# Nanobody variants against a putative ATP-dependent zinc protease domain

The site posed a mixed chemical problem: loops and neighboring strands placed lysine, arginine and glutamate beside small polar residues and a few nonpolar ones. Covering such a surface means displacing water from groups that then need new partners. The target was a putative ATP-dependent zinc protease domain-containing protein from Pseudomonadota, and the binder was a 121-residue nanobody. All structures and binding effects described here were computed, not measured.

Target sequence: MADNFFKTTLALAALLSCAACQSGQAVRPAIVPGVEVRMPENKTAKPEPRPVKQPLKVIGEVEPVYFLPMKSPFLSRIDTGAETSSVDADHVVSFERDGEKWVAFNLVNRETGEKHRFEKKIKRQPTVKRINGSEERVVVMMDVRMGEEIVKAEFSLAARDRFNYQGLIGRNILTGRFVVDTSLANALR

Starting nanobody: QVQLVESGGALVQPGGSLRLSCAASGFTVRLNPMRWYRQAPGKEREWVAGIMAITGVTSYEDSVEGRFTISRDDARNTVYLQMNSLKPEDTAVYYCAARVLLDSGEYREYWGQGTQVTVSS

The predicted pose of the binder on its target:
Amino acid sequence: MADNFFKTTLALAALLSCAACQSGQAVRPAIVPGVEVRMPENKTAKPEPRPVKQPLKVIGEVEPVYFLPMKSPFLSRIDTGAETSSVDADHVVSFERDGEKWVAFNLVNRETGEKHRFEKKIKRQPTVKRINGSEERVVVMMDVRMGEEIVKAEFSLAARDRFNYQGLIGRNILTGRFVVDTSLANALR
Amino acid sequence: QVQLVESGGALVQPGGSLRLSCAASGFTVRLNPMRWYRQAPGKEREWVAGIMAITGVTSYEDSVEGRFTISRDDARNTVYLQMNSLKPEDTAVYYCAARVLLDSGEYREYWGQGTQVTVSS
């Protein structure tokens, strides 16, 4: 009874999350040429050189991602066109703890067979009026390791059965941390 | 045709060691994920260990970590499970499994017929 409703909701959220990757690409409008005004030059005050930022680590289009405390990594698509990240989860069950909404779910590594059951606080509240009737996204904070970096970030729980990779890493993780070279794969350890 | 053949199961004393082998044919073990499962009488089959394709990253079920080691020999197209410090609760039929990408583009799971490991005094 509740399982059918719950599964349908999760499947729709997963599909919409994947589709949102393309929507994110459309965010940046073209620059209006008439708006670009050349700044007047002030020759009397020469600005000091800004510090050079450390170069961001270069990663490939597919990288290993460790969902802590799991011991084997999930091969994940690195997608600069996606605003948010997602991971293949199953047996997703919502519950309440101390007046807050929580979710329990399994991650099962498709490669190694390793399984772990997580319990996480739900970050996005389903009480938002515009739950976009068509979408019931469960978003949680996950601790992930990518190479030497440990990142706490938002992940939507999705059904990715039909995708080659169980994880998708979007701009919420990539921005300010990595540069993607699509000719590479498995640059991280 | 894909085949997995386990061997090396035996009766052994507590604290002993065994090495199980899984000879694969019809696919390349280096290029496909490989796993070990076990099933004790009257119990559900449980995951024991896995090794990723290519990179060879391994992981283990908590009760065997530190005692069991999964490895592969690419030249022999064979996967091993080295089992040390064996306990009576390790008694089970051990199965090798593979997730293989077929020419059709579809993934398929294949299982061996299993090898019996018995740990008792």

Numbering runs sequentially along each chain rather than following an antibody scheme, and residues belong to the binder unless assigned to the target. Each design was made from, and compared with, the best so far, called the working design.

## 1. R99L

With R99L, the nanobody was predicted to bind the target less readily. In CDR3, R99 had rested against target R110 despite their shared positive charge. Leucine removed that repulsion, but the variant could not be placed reliably on the target. Packing by the long arginine side chain may have been worth more than its charge cost, and R99 was retained.

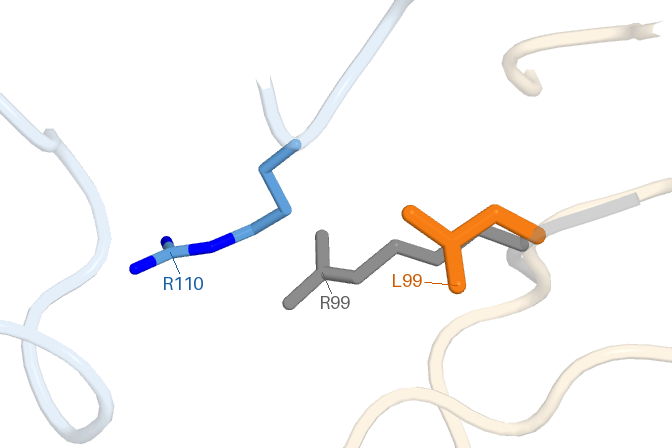
R99L beside target R110, with the old side chain gray, the new one orange and the target blue. In every panel, a dashed line is a polar contact in that particular model; the discussion ignores those that don't recur across predictions.

## 2. R35H + M52W

Applied to the starting nanobody, R35H + M52W yielded a looser predicted binder and was dropped. R35 in CDR1 had hydrogen-bonded to the backbone of target R110 and E111, while M52 in CDR2 lay against target P73, L75, E111 and T112. No dependable binding arrangement emerged. Histidine may have lacked the reach, or tryptophan the flexibility, but their effects could not be separated.

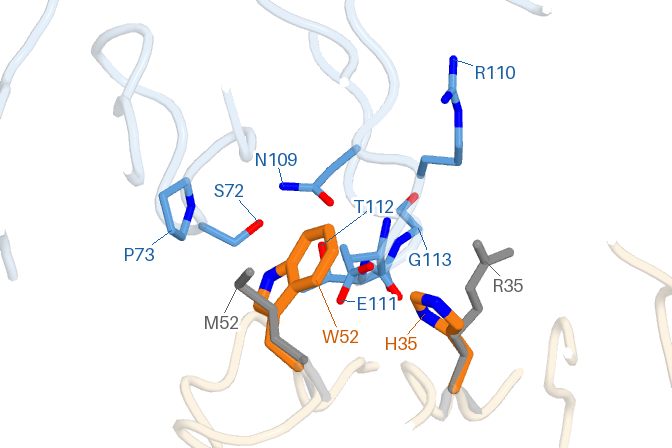
R35H + M52W laid onto the earlier pose, near target S72, P73 and N109 through G113.

## 3. P33Y

The predicted effect of P33Y was weaker binding. P33 in CDR1 had sat against target E111, and with tyrosine there the model gave no trustworthy complex. The large aromatic ring may have crowded the target loop, or losing proline may have loosened the binder's backbone. Proline stayed.

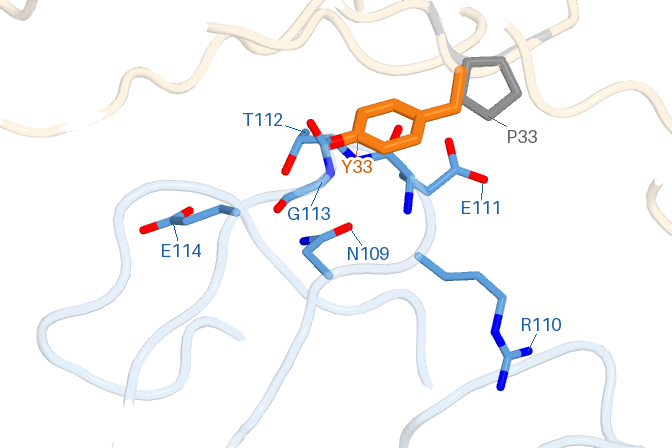
P33Y superimposed on the earlier pose, beside target N109 through E114.

## 4. G50R

Computed binding after G50R appeared reduced, so glycine was kept. G50 in CDR2 had only grazed target T112, and the arginine variant's placement was uncertain. Because R35, W47, M52 and S59 all converged on that threonine, there was probably little room for another long side chain.

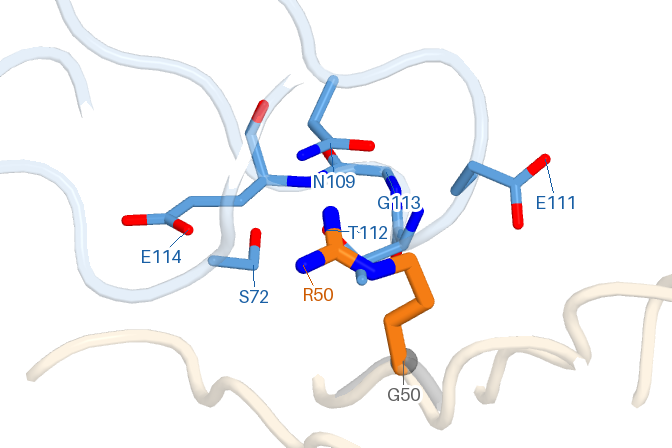
G50R overlaid on the earlier pose, near target S72, E111, T112 and E114.

## 5. T28S + D103P

Carrying T28S + D103P, the nanobody was expected to bind more readily, and it became the working design. Neither position 28 in CDR1 nor position 103 in CDR3 held a consistent target contact before or after, so contacts did not explain the gain. Proline can restrict a loop's motion, but neither change could be credited alone.

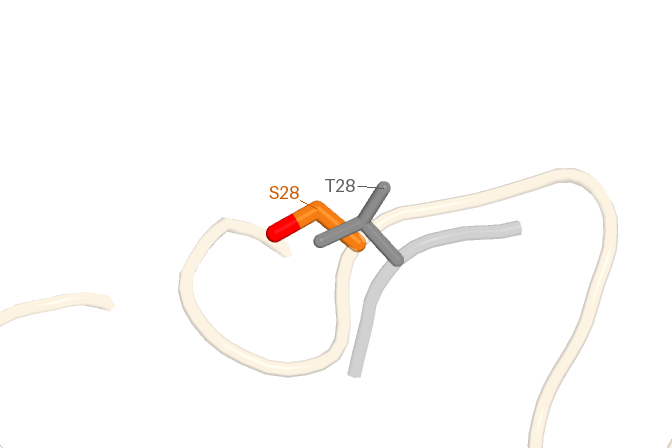
T28S, with no target residue close enough to draw.

## 6. P33A

Introducing P33A produced a far looser predicted binder, which was set aside. Proline had contacted target E111, whereas the alanine variant found no well-defined position on the target. With both a small and a large replacement faring worse, crowding alone was an inadequate explanation. Proline's particular shape or backbone restraint probably mattered.

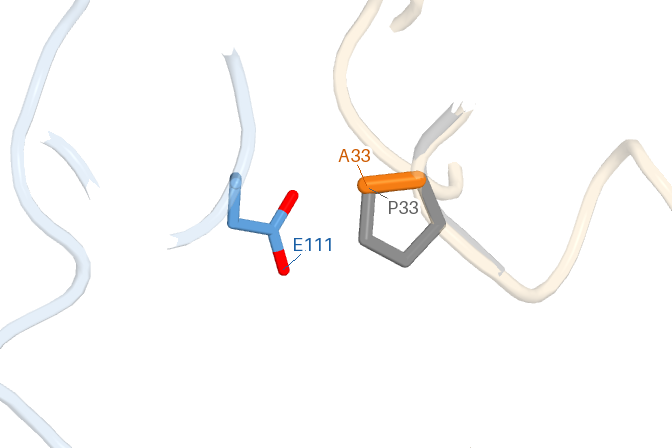
P33A laid onto the earlier pose, next to target E111.

## 7. R35Y + T55S

The modelled effect of R35Y + T55S was much weaker binding, and neither change was kept. R35 had bonded to the backbone of target R110 and E111 and leaned on target T112, while T55 in CDR2 had merely brushed target N186. The new contacts could not be established. Losing arginine seemed the likelier cause, though this pair could not prove it.

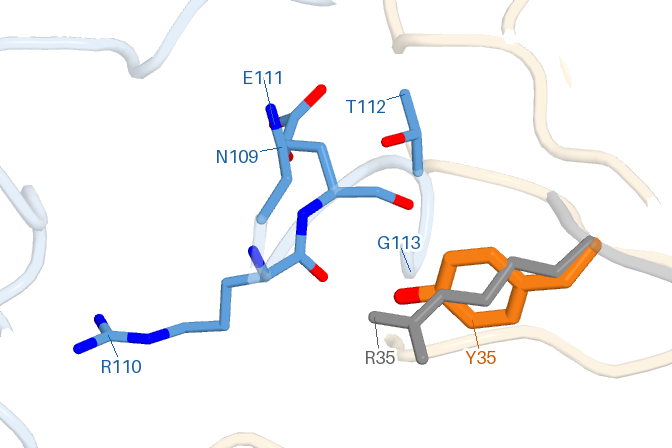
R35Y superimposed on the earlier pose, alongside target N109 through G113.

## 8. V57L + S59R

Predicted binding after V57L + S59R fell sharply, leaving the working design unchanged. In CDR2, V57 had covered target S72 and P73, while S59 touched target K71 and hydrogen-bonded to target S72 and T112. The variant had no reliable binding geometry. Arginine may have disrupted those short polar links and brought positive charge near the lysine, although leucine's extra bulk could also have contributed.

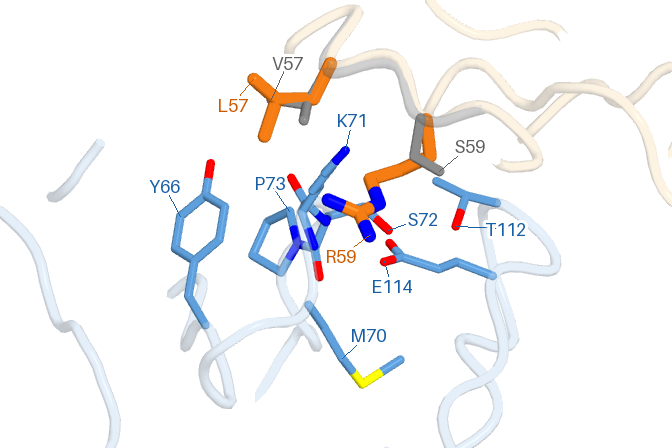
V57L + S59R overlaid on the earlier pose, near target Y66, K71, S72, P73, T112 and E114.

## 9. I54G + P103R

With I54G + P103R, the nanobody was predicted to bind about as before, and the pair was not adopted. Neither the CDR2 nor the CDR3 position engaged the target steadily in either version. Unless the two effects cancelled, this suggested that proline at position 103 was not essential.

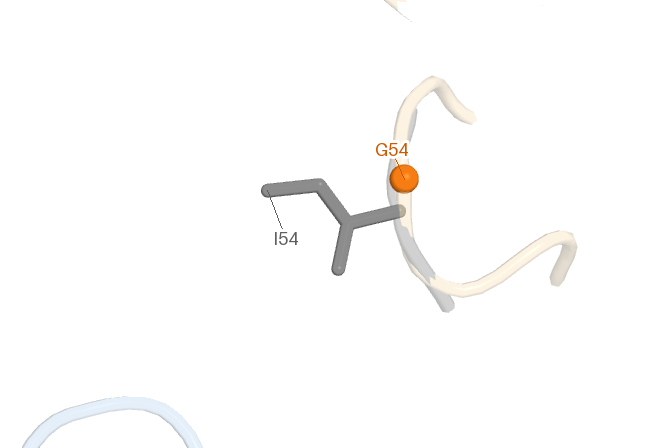
I54G, with no target residue near enough to show.

## 10. R35Y

Applied alone, R35Y yielded a far looser predicted binder and was discarded. The complex again became uncertain, so this change was enough for a large loss without T55S. Arginine can offer several hydrogen bonds from the end of a flexible chain, which plausibly suited the backbone carbonyls of target R110 and E111. Neither tyrosine nor histidine reproduces that geometry.

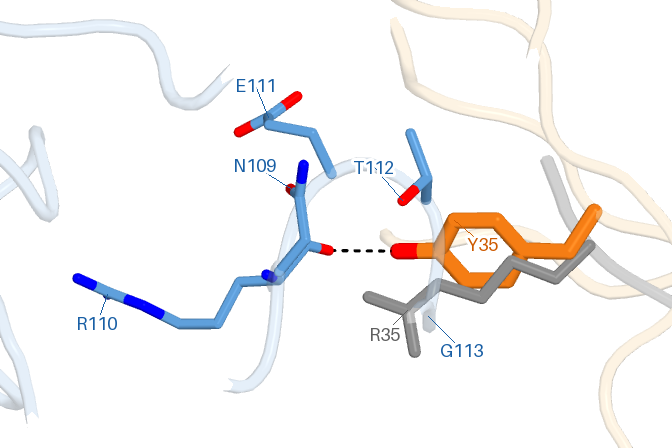
R35Y beside target N109, R110, E111, T112 and G113.

## 11. L31A + Y107H

The expected effect of L31A + Y107H was stronger binding, and both changes entered the working design. Position 31 in CDR1 made no lasting target contact as either residue. Y107 in CDR3 had skimmed target N164, whereas histidine held no steady contact. No new interaction accounted for the gain, and the responsible change remained unidentified.

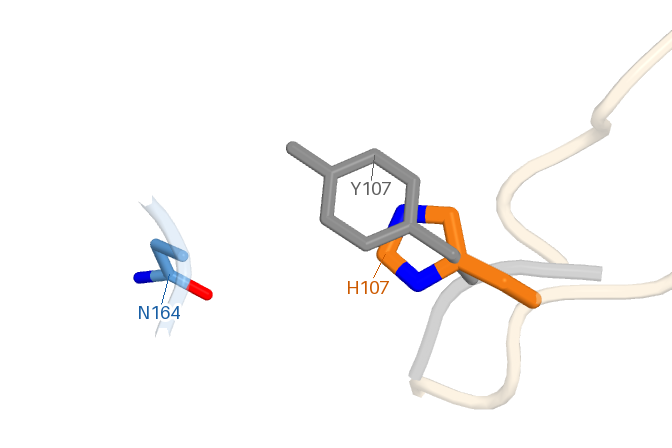
Y107H near target N164.

## 12. T55I

Computed binding after T55I appeared improved, and the change was carried forward. Threonine had made no persistent contact in the working design, but isoleucine settled against target N186. Its larger, nonpolar side chain probably bridged a small gap, extending the surface covered by CDR2.

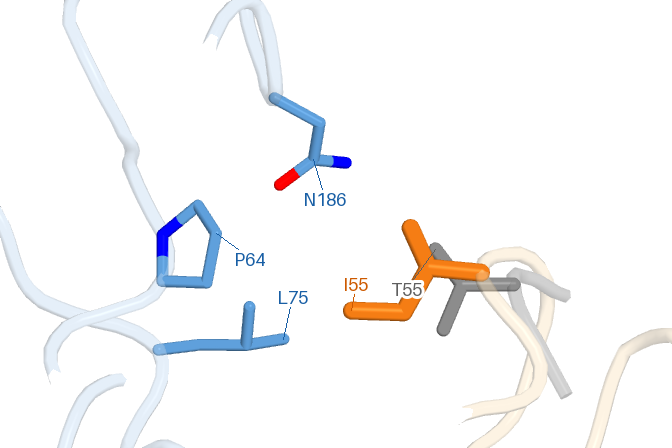
T55I with target P64, L75 and N186.

## 13. S59D + R99K

Bearing S59D + R99K, the nanobody was predicted to bind far less readily, and both changes were dropped. S59 had hydrogen-bonded to target S72, T112 and E114, and R99 had lain along target R110. No convincing complex was obtained. Aspartate would have removed a hydrogen-bond donor and put negative charge near target E114, while lysine lacked arginine's flat packing group. Either could have contributed.

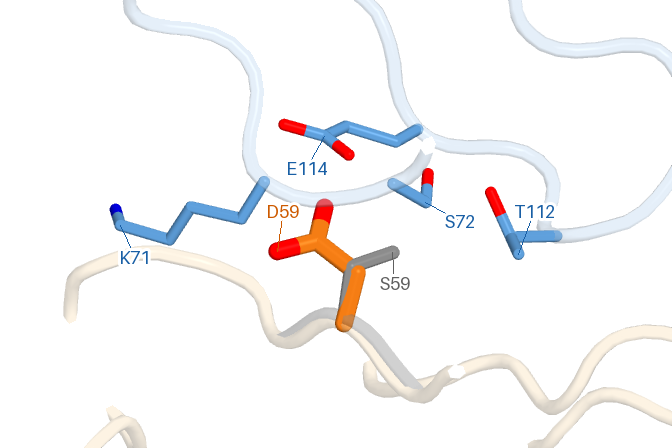
S59D laid onto the earlier pose, among target K71, S72, T112 and E114.

## 14. I55V

The predicted effect of I55V was much weaker binding, so isoleucine stayed. Valine did not maintain the contact with target N186, and M52 also lost its packing against target T112. Valine and threonine are similar in size and both ranked below isoleucine, suggesting that reach mattered more than nonpolar character alone.

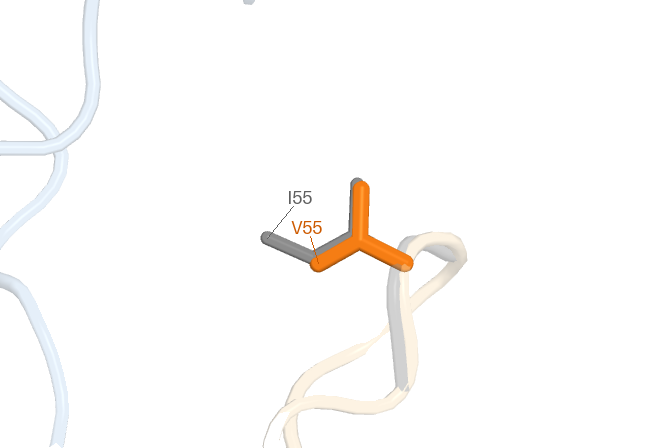
I55V with the old binder laid onto the new pose and no target residue close enough to draw.

## 15. G50H

Modelled binding after G50H was greatly reduced, and the change was rejected. Glycine had lain just within reach of target T112, while the histidine variant could not be positioned with confidence. As with arginine, the simplest inference was that a bulky side chain obstructed the target loop's approach.

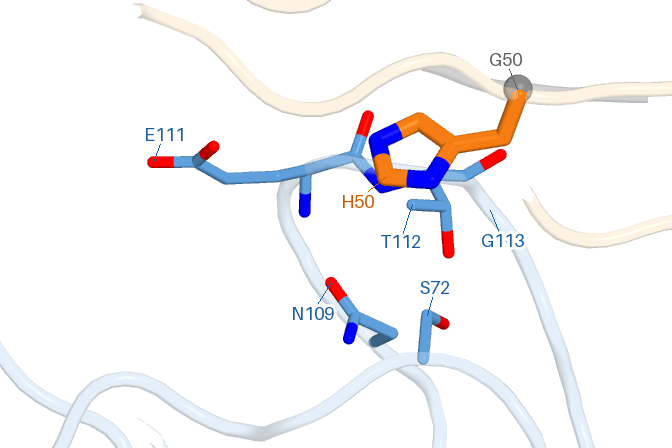
G50H overlaid on the earlier pose, near target S72, N109, E111, T112 and G113.

## The best design and what the target favored

Design 12 ranked highest, carrying T28S + L31A + T55I + D103P + Y107H. Its predicted binding was far better than that of the starting nanobody, and its interface was modelled with confidence.

Final sequence: QVQLVESGGALVQPGGSLRLSCAASGFSVRANPMRWYRQAPGKEREWVAGIMAIIGVTSYEDSVEGRFTISRDDARNTVYLQMNSLKPEDTAVYYCAARVLLPSGEHREYWGQGTQVTVSS

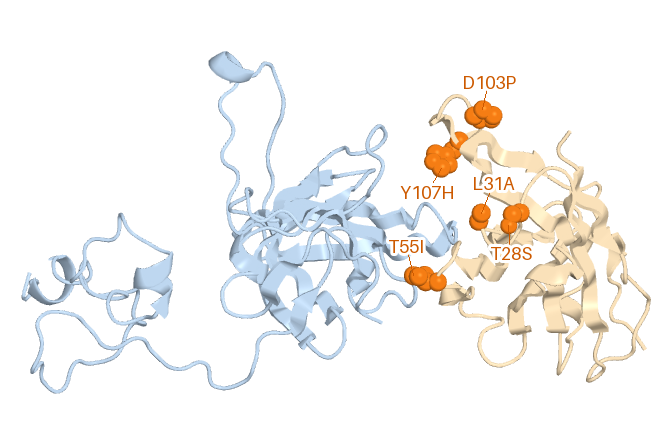
The final complex, with the target pale blue, the binder pale orange and side chains that differ from the start as orange spheres.

The predictions favored a close fit around the target segment from R110 to E114. R35 supplied long-reaching hydrogen-bond donors for its backbone, P33 a compact ring against target E111, and R99 packing against target R110. Framework W47 bonded to the backbone of target T112, the A53 backbone bonded to target E111, and framework E65 formed a salt bridge with target K71, though these three were never varied.

In CDR2, the predictions favored glycine at position 50 and a side chain with isoleucine's reach at position 55. Flexible, nonpolar M52, compact V57 and the small hydroxyl of S59 completed the interface, with the caveat that each was changed only as part of a pair. Positions 28, 31, 54, 103 and 107 lay outside the steady contacts and tolerated change. The computed outcomes argued against adding bulk at position 50, shortening I55, replacing P33 or R35, or exchanging R99 for leucine to relieve repulsion, and, less certainly, against placing either charge at position 59.